# A minibinder at the sheet edge of 8-oxo-dGTP diphosphatase

The target was 8-oxo-dGTP diphosphatase from Spirochaetota, possibly one domain of the full protein: MNINSKVRYISAGLLIKDRKVLVALRKEKLWEFPGGKLESDENNESALIREFQEEMSIAVKPVEEVASVEIDNNDNSVDIFIFILVTGDPAGIQLKVHSEYKFVSIDELRNLELCVPDKILINDNVEALKKYID

The starting design was a 71-residue minibinder: QPPPLPEPELARRNREVAAEARKQVRQIVREARARGEKRPFRGRVDVTAEDGVAEVGYAYDPKTNVAWIWQ

Structure prediction before any mutation:
Amino acid sequence: MNINSKVRYISAGLLIKDRKVLVALRKEKLWEFPGGKLESDENNESALIREFQEEMSIAVKPVEEVASVEIDNNDNSVDIFIFILVTGDPAGIQLKVHSEYKFVSIDELRNLELCVPDKILINDNVEALKKYID
Amino acid sequence: QPPPLPEPELARRNREVAAEARKQVRQIVREARARGEKRPFRGRVDVTAEDGVAEVGYAYDPKTNVAWIWQ
Repeated sequence: MNINSKVRYISAGLLIKDRKVLVALRKEKLWEFPGGKLESDENNESALIREFQEEMSIAVKPVEEVASVEIDNNDNSVDIFIFILVTGDPAGIQLKVHSEYKFVSIDELRNLELCVPDKILINDNVEALKKYID
Repeated sequence: QPPPLPEPELARRNREVAAEARKQVRQIVREARARGEKRPFRGRVDVTAEDGVAEVGYAYDPKTNVAWIWQ
């Protein structure tokens, strides 16, 4: 009857251009929405501004939370991914950690090898995503 | 001697309580961050379960952005 868990919050950004969303390829050969853990004194928005600058060399403007996904790990820990719509100009993207990026539709997302939280986002939130992505 | 509660029902009840507690704590954390809370804090939430109300404890540290949940 133990309900003990450790909960961590992670922010990821949905950068939309022409009704397609930015995905980036990790070194592990899985696609993801860019983001990361909050640092001290950050909120979800300031973390995304920093992460997009660090990882992709662009400025973004957070707009609103679209959805969240929980990942239940094997060690009584839970990661909560918070997916936030962001705007920005992708013309200046310079990758610092990812090997590749592209803008994709929902159908293209379903055919990608996505990281688990991103795959769950797509599977469970398609109607919310269709407001922004074709 | 009567048997203990069936494991699948108890496990399901515990998963549902934990999930609802995490949902409630996430809202508490979101509101605390929106008002700029910088200090660790703790509290309790009540979760309605099929066998009554469960009281679940939590703690949150803004510096690490980690919450702890227990009963």

The site centred on the target's N-terminal strand, N4 to Y9, with the nearby strand residues E65, E70, V78, I80 and I82. It was flanked by the N-terminal tail and by a loop and helix spanning L38 to E45. The binder paired its third strand with the target's, backbone to backbone, and laid its helix across the adjoining side chains.

Every structure and verdict on binding here came from computation, and none from experiment. Each mutant was made from, and compared with, the best design up to that point, called the template.

## The helix face and the start of the pairing strand

R30D was predicted to be very harmful. The binder's R30, on the helix, had formed a salt bridge with the target's E65, and the mutant could not be placed reliably on the target. Aspartate would turn that attraction into repulsion, the likely cause.

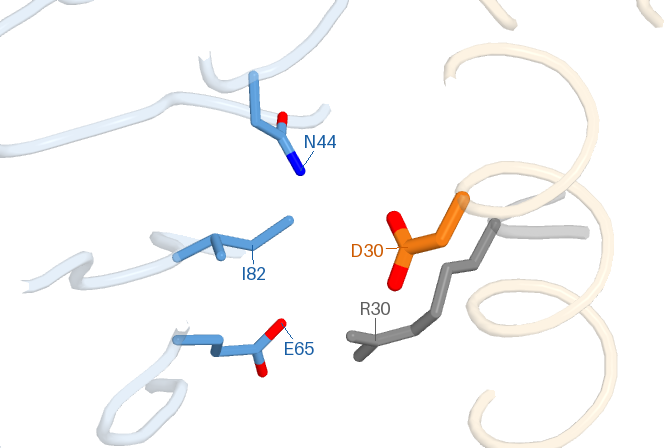
R30D laid onto the template's pose near the target's N44, E65 and I82, with the old side chain gray, the new one orange and target residues blue. Throughout, dashed lines are the polar contacts of just the one model drawn; some don't hold up in repeat predictions, and the text doesn't count them.

The double mutant R22Y+N65F was expected to be a much weaker binder. In the helix, R22 had lain against the target's V7, E70 and V78 and formed a salt bridge with E70. On the pairing strand, the binder's N65 had rested on the target's Y9 and L38. No dependable complex emerged with the two aromatic replacements, and this mutant alone could not apportion the blame.

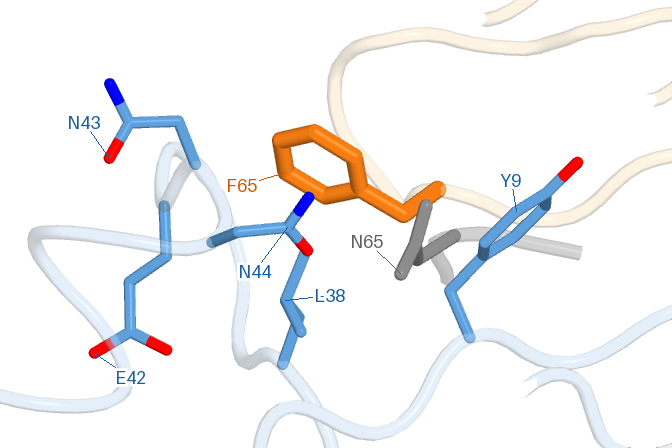
N65F of the double mutant, with the target's Y9, L38, E42, N43 and N44.

By itself, N65F was predicted to be harmful, though less so than the pair, which suggested that R22Y had added damage. The binding mode was again uncertain. A phenyl ring might seem suited to the target's Y9 and L38, but it is bulkier than asparagine and lacks the amide's hydrogen bonds.

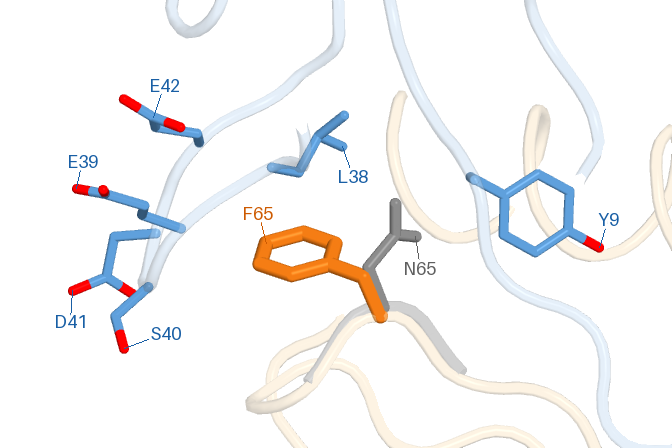
N65F alone, with the target's Y9 and L38 to E42.

R22W gave what was expected to be a far weaker binder, with no settled position on the target. Tryptophan offered ample nonpolar surface for the target's V7 and V78, but no positive charge for E70. Greasy bulk apparently could not replace arginine.

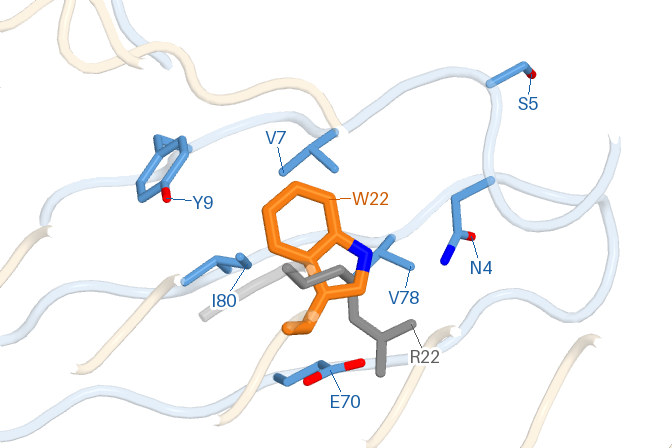
R22W among target residues including V7, E70, V78 and I80.

V25L, also in the helix, was predicted to do great harm. Valine had only grazed the target's Y9, and the leucine mutant yielded no trustworthy complex. So light a contact explained little, although the longer side chain may have crowded the interface or the binder's own core.

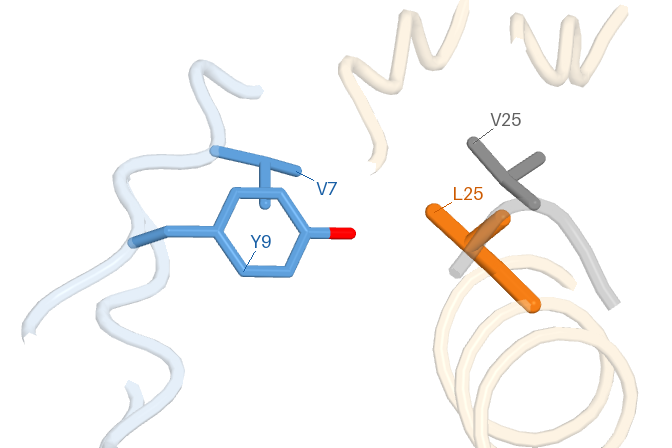
V25L beside the target's V7 and Y9.

With R22A, the prediction was again of a much weaker binder, with no definite placement. Alanine gave up both the salt bridge to the target's E70 and the reach to cover V7 and V78. Excess bulk therefore seemed unlikely to be the whole problem at this position.

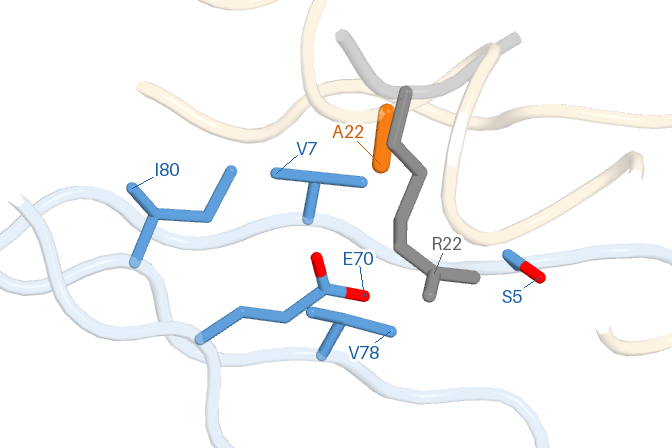
R22A with the target's S5, V7, E70, V78 and I80.

## The pairing strand and the helix beside it

Q71L, at the binder's C-terminus, was predicted to be severely harmful. Glutamine had leaned on the target's I3, seemingly a natural partner for leucine, yet the mutant found no convincing way to bind. The contacts did not reveal why.

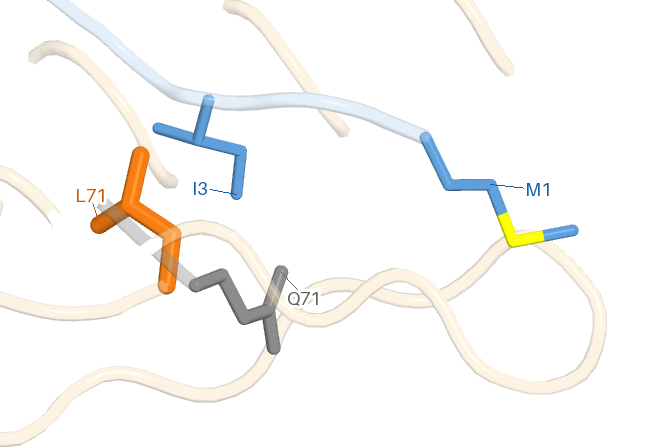
Q71L laid onto the template's pose, near the target's M1 and I3.

The W68N mutant was expected to bind far more weakly. This tryptophan on the pairing strand had lain along the target's K6, and without it the complex was ill defined. An indole offers a broad face to lysine's hydrocarbon chain, which a small amide probably could not match.

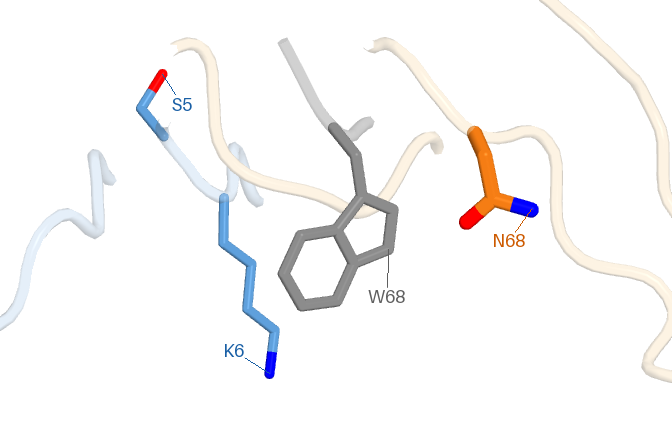
W68N laid onto the template's pose, beside the target's S5 and K6.

Back on the helix, R22K was predicted to be highly harmful, and it gave no reliable binding mode. Lysine preserved the charge that had paired with the target's E70, so charge alone was evidently insufficient. Taken together, the changes at 22 suggested a need for arginine's reach and flat guanidinium group, which can pack and donate hydrogen bonds at once.

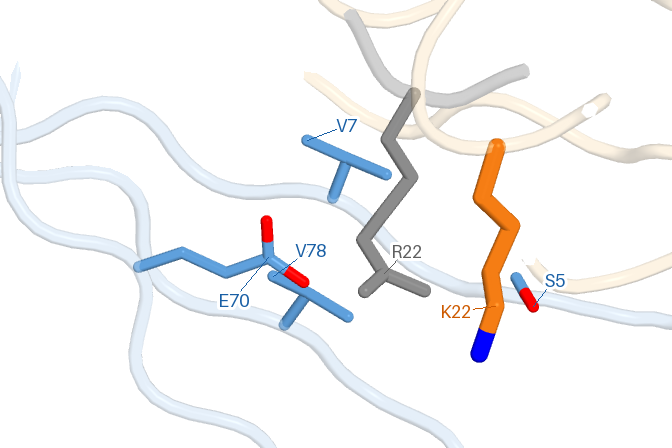
R22K with the target's S5, V7, E70 and V78.

A67S was predicted to be helpful, and the mutant became the template. Alanine, in the middle of the pairing strand, had made a backbone hydrogen bond with the target's V7. Serine kept it, while also hydrogen-bonding to and packing against the target's Y9. A hydroxyl probably suited this spot because it reached the tyrosine with little added volume. Elsewhere, the binder's N14 gained a hydrogen bond to the backbone of the target's M1.

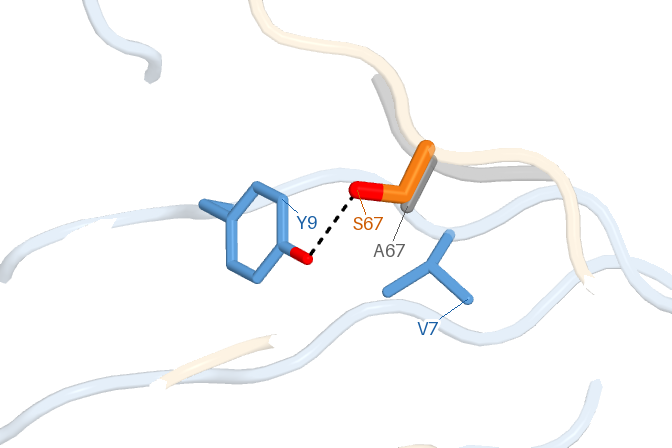
A67S with the target's V7 and Y9.

I69N was expected to make a weaker binder. Isoleucine had paired its backbone with the target's S5 and, in the starting design, packed on V7. The mutant adopted a different pose, with N69 hydrogen-bonded to the target's S68, including backbone to backbone. Isoleucine favors strands and offers nonpolar surface, so its loss may have loosened the original pairing.

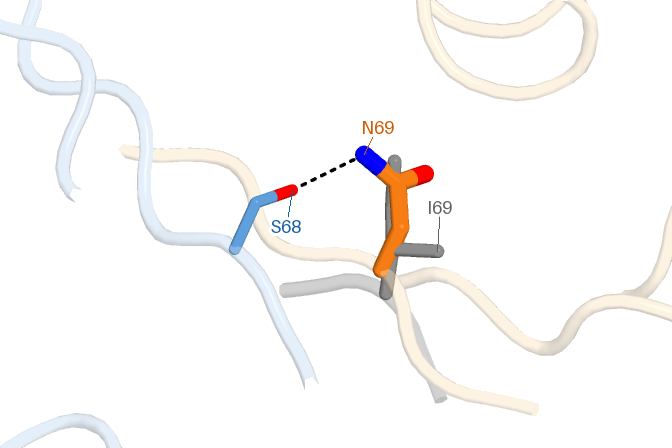
I69N near the target's S68, with the template laid onto the mutant's pose.

## The second strand and the surroundings of the target's Y9

V53I was predicted to be harmless but no real gain, so it was not carried forward. Neither residue at this second-strand position kept steady contact with the target. The binder's Y60 came to rest on the target's Y9 while N14 lost its bond to the target's M1, with no evident net effect.

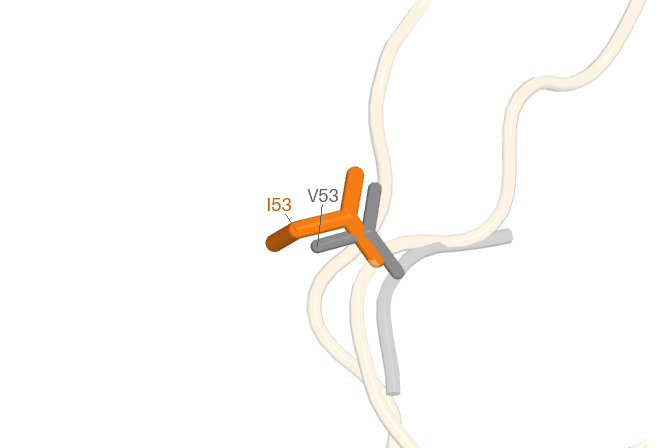
V53I, with no target residue close enough to be drawn.

R26Y produced what was expected to be a stronger binder, and it joined A67S in the template. This helix arginine had packed on the target's Y9, I80 and I82 and formed a salt bridge with E65. Tyrosine gave up the salt bridge and I80, but lay against Y9, E65 and I82 and hydrogen-bonded to E65. A ring with a polar tip plausibly fitted a nonpolar patch edged by a carboxylate. The binder's V29 and Y60 also settled onto Y9, while the N14 bond to the target's M1 disappeared.

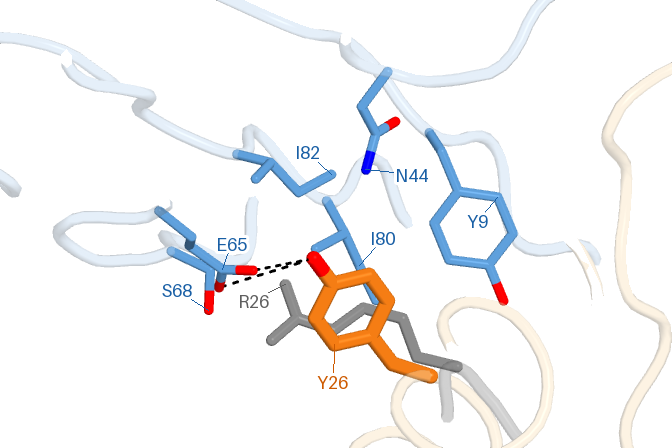
R26Y among target residues including Y9, E65, I80 and I82.

N65V+V66P was predicted to be very harmful. On the pairing strand, N65 had touched the target's Y9 and L38, and V66 the target's K6, whereas the mutant had no clear placement. Valine removed an amide, and proline, with its constrained backbone and missing NH, could have distorted the strand. Their effects could not be separated.

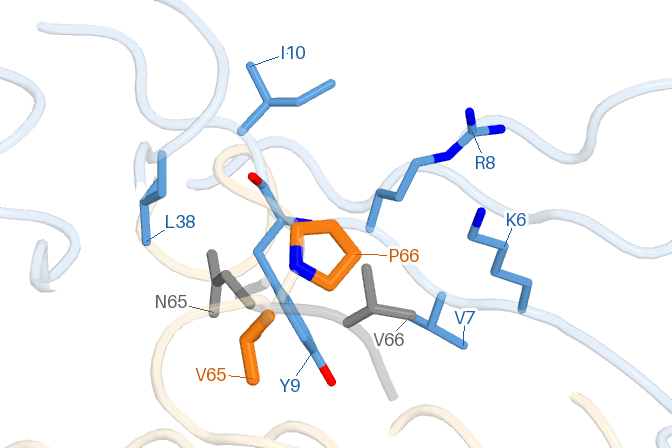
N65V+V66P laid onto the template's pose, with the target's K6 to I10 and L38.

A much weaker binder was also expected from A19P+V29G. The binder's A19 had only brushed the target's E70, while V29 had packed on Y9, and no credible complex survived the pair of changes. Both proline and glycine tend to destabilize helices, and glycine also removed a packing side chain, so either could have been responsible.

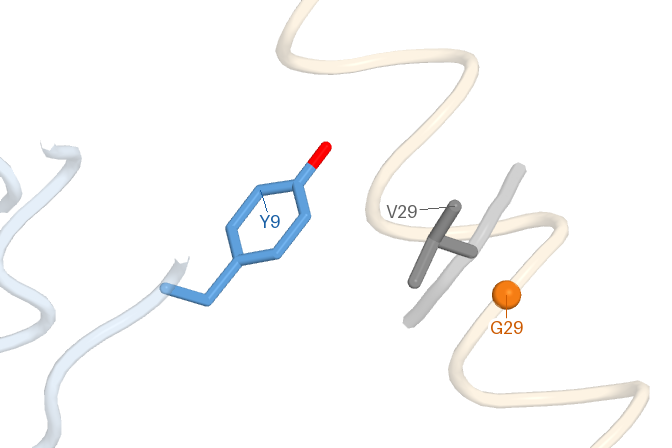
V29G of the double mutant, beside the target's Y9.

## The strand's side chains and the rim

For W68F, the predicted harm was large, and the binding mode was unresolved. Phenylalanine kept an aromatic ring at the position facing the target's K6, yet fared badly, as asparagine had. The full indole seemed to matter, whether for covering the lysine or for supporting the binder's fold.

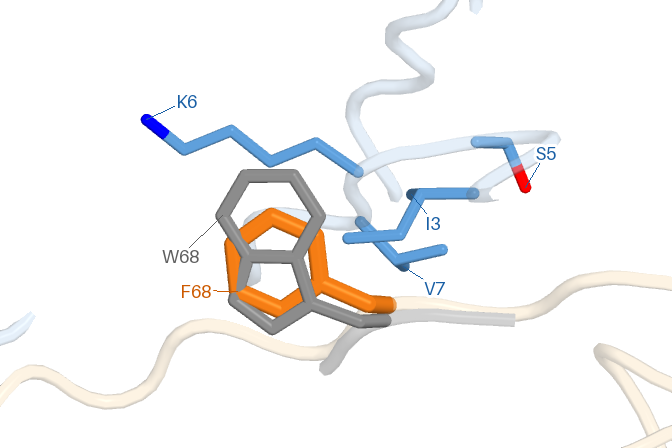
W68F laid onto the template's pose, with the target's I3, S5, K6 and V7.

S67W was expected to weaken binding greatly. Serine had combined backbone pairing to the target's V7 with a hydrogen bond and packing to Y9, while the tryptophan mutant could not be docked with any certainty. A space that accepted alanine and serine was probably too tight for an indole.

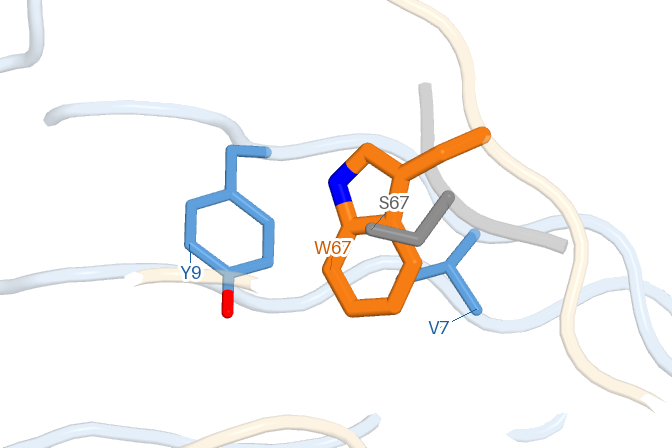
S67W with the target's V7 and Y9.

K63E, in the loop before the pairing strand, was predicted to be harmless and no more, leaving the template unchanged. Lysine and glutamate alike only skimmed the target's S40. Reversing a charge probably mattered little where it had no firm partner.

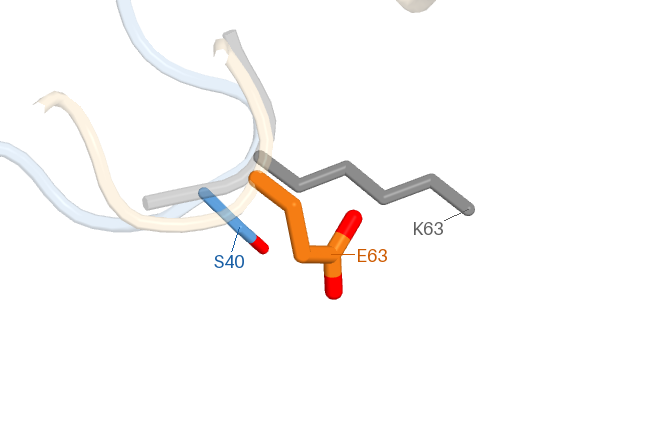
K63E near the target's S40.

A34D+T48P was predicted to be very helpful, and both changes were kept. Neither A34 in the helix nor T48 in the first strand had made steady contact with the target. D34 hydrogen-bonded to the target's N43, despite lying near the like charge of E45, while P48 remained out of contact. The binder's R33 gained a hydrogen bond to the backbone of the target's S40, and Q71 paired its backbone with the target's I3. Aspartate may have anchored the helix and proline may have stiffened the fold, but neither was tested alone.

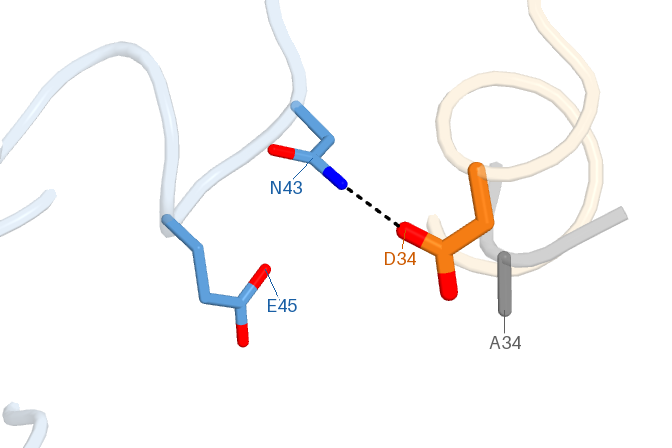
A34D of the double mutant, with the target's N43 and E45.

## The interface as a whole

The best design carried R26Y+A34D+T48P+A67S: QPPPLPEPELARRNREVAAEARKQVYQIVREARDRGEKRPFRGRVDVPAEDGVAEVGYAYDPKTNVSWIWQ

It was expected to be a far stronger binder than the starting design, and its interface was modelled with confidence. The binder's R33 lay on the target's L38 and N43 and hydrogen-bonded to the backbone of E39, S40 and E42. The binder's Y26 also reached the target's N44, and N65 bonded to the backbone of the target's Y9.

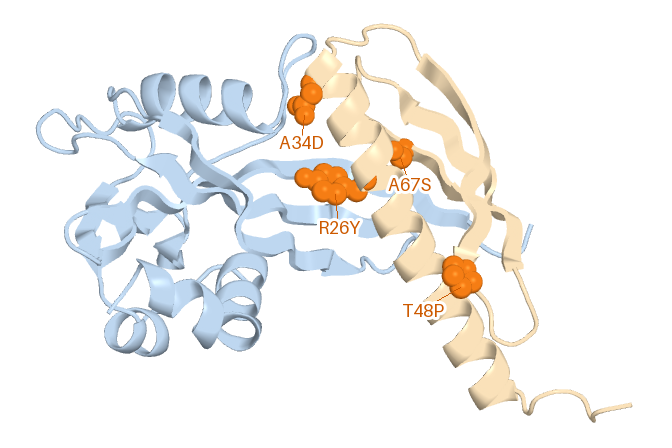
The whole final complex, with the target pale blue, the binder pale orange and side chains that differ from the start as orange spheres.

The predictions favored a binder that extended the target's sheet, with S67, I69 and Q71 pairing to the target's V7, S5 and I3. Along that strand they preferred asparagine at 65, a small hydroxyl at 67 facing the target's Y9, tryptophan at 68 over the target's K6, isoleucine at 69 and glutamine at 71.

On the helix, they favored arginine at 22 and 30 for the target's E70 and E65, and tyrosine at 26 between the target's Y9, I82 and E65. The binder's V29 and Y60 completed the packing around Y9. Aspartate at 34 was favored in company with proline at 48, while positions 53 and 63 tolerated the changes tried.

The predictions argued against an acid at 30, added bulk at 25 or 65, a large ring at 67, and probably proline or glycine within the contacting helix or pairing strand. Even the conservative R22K and W68F were disfavored, suggesting that this surface needed side chains of the right shape as well as the right chemical class.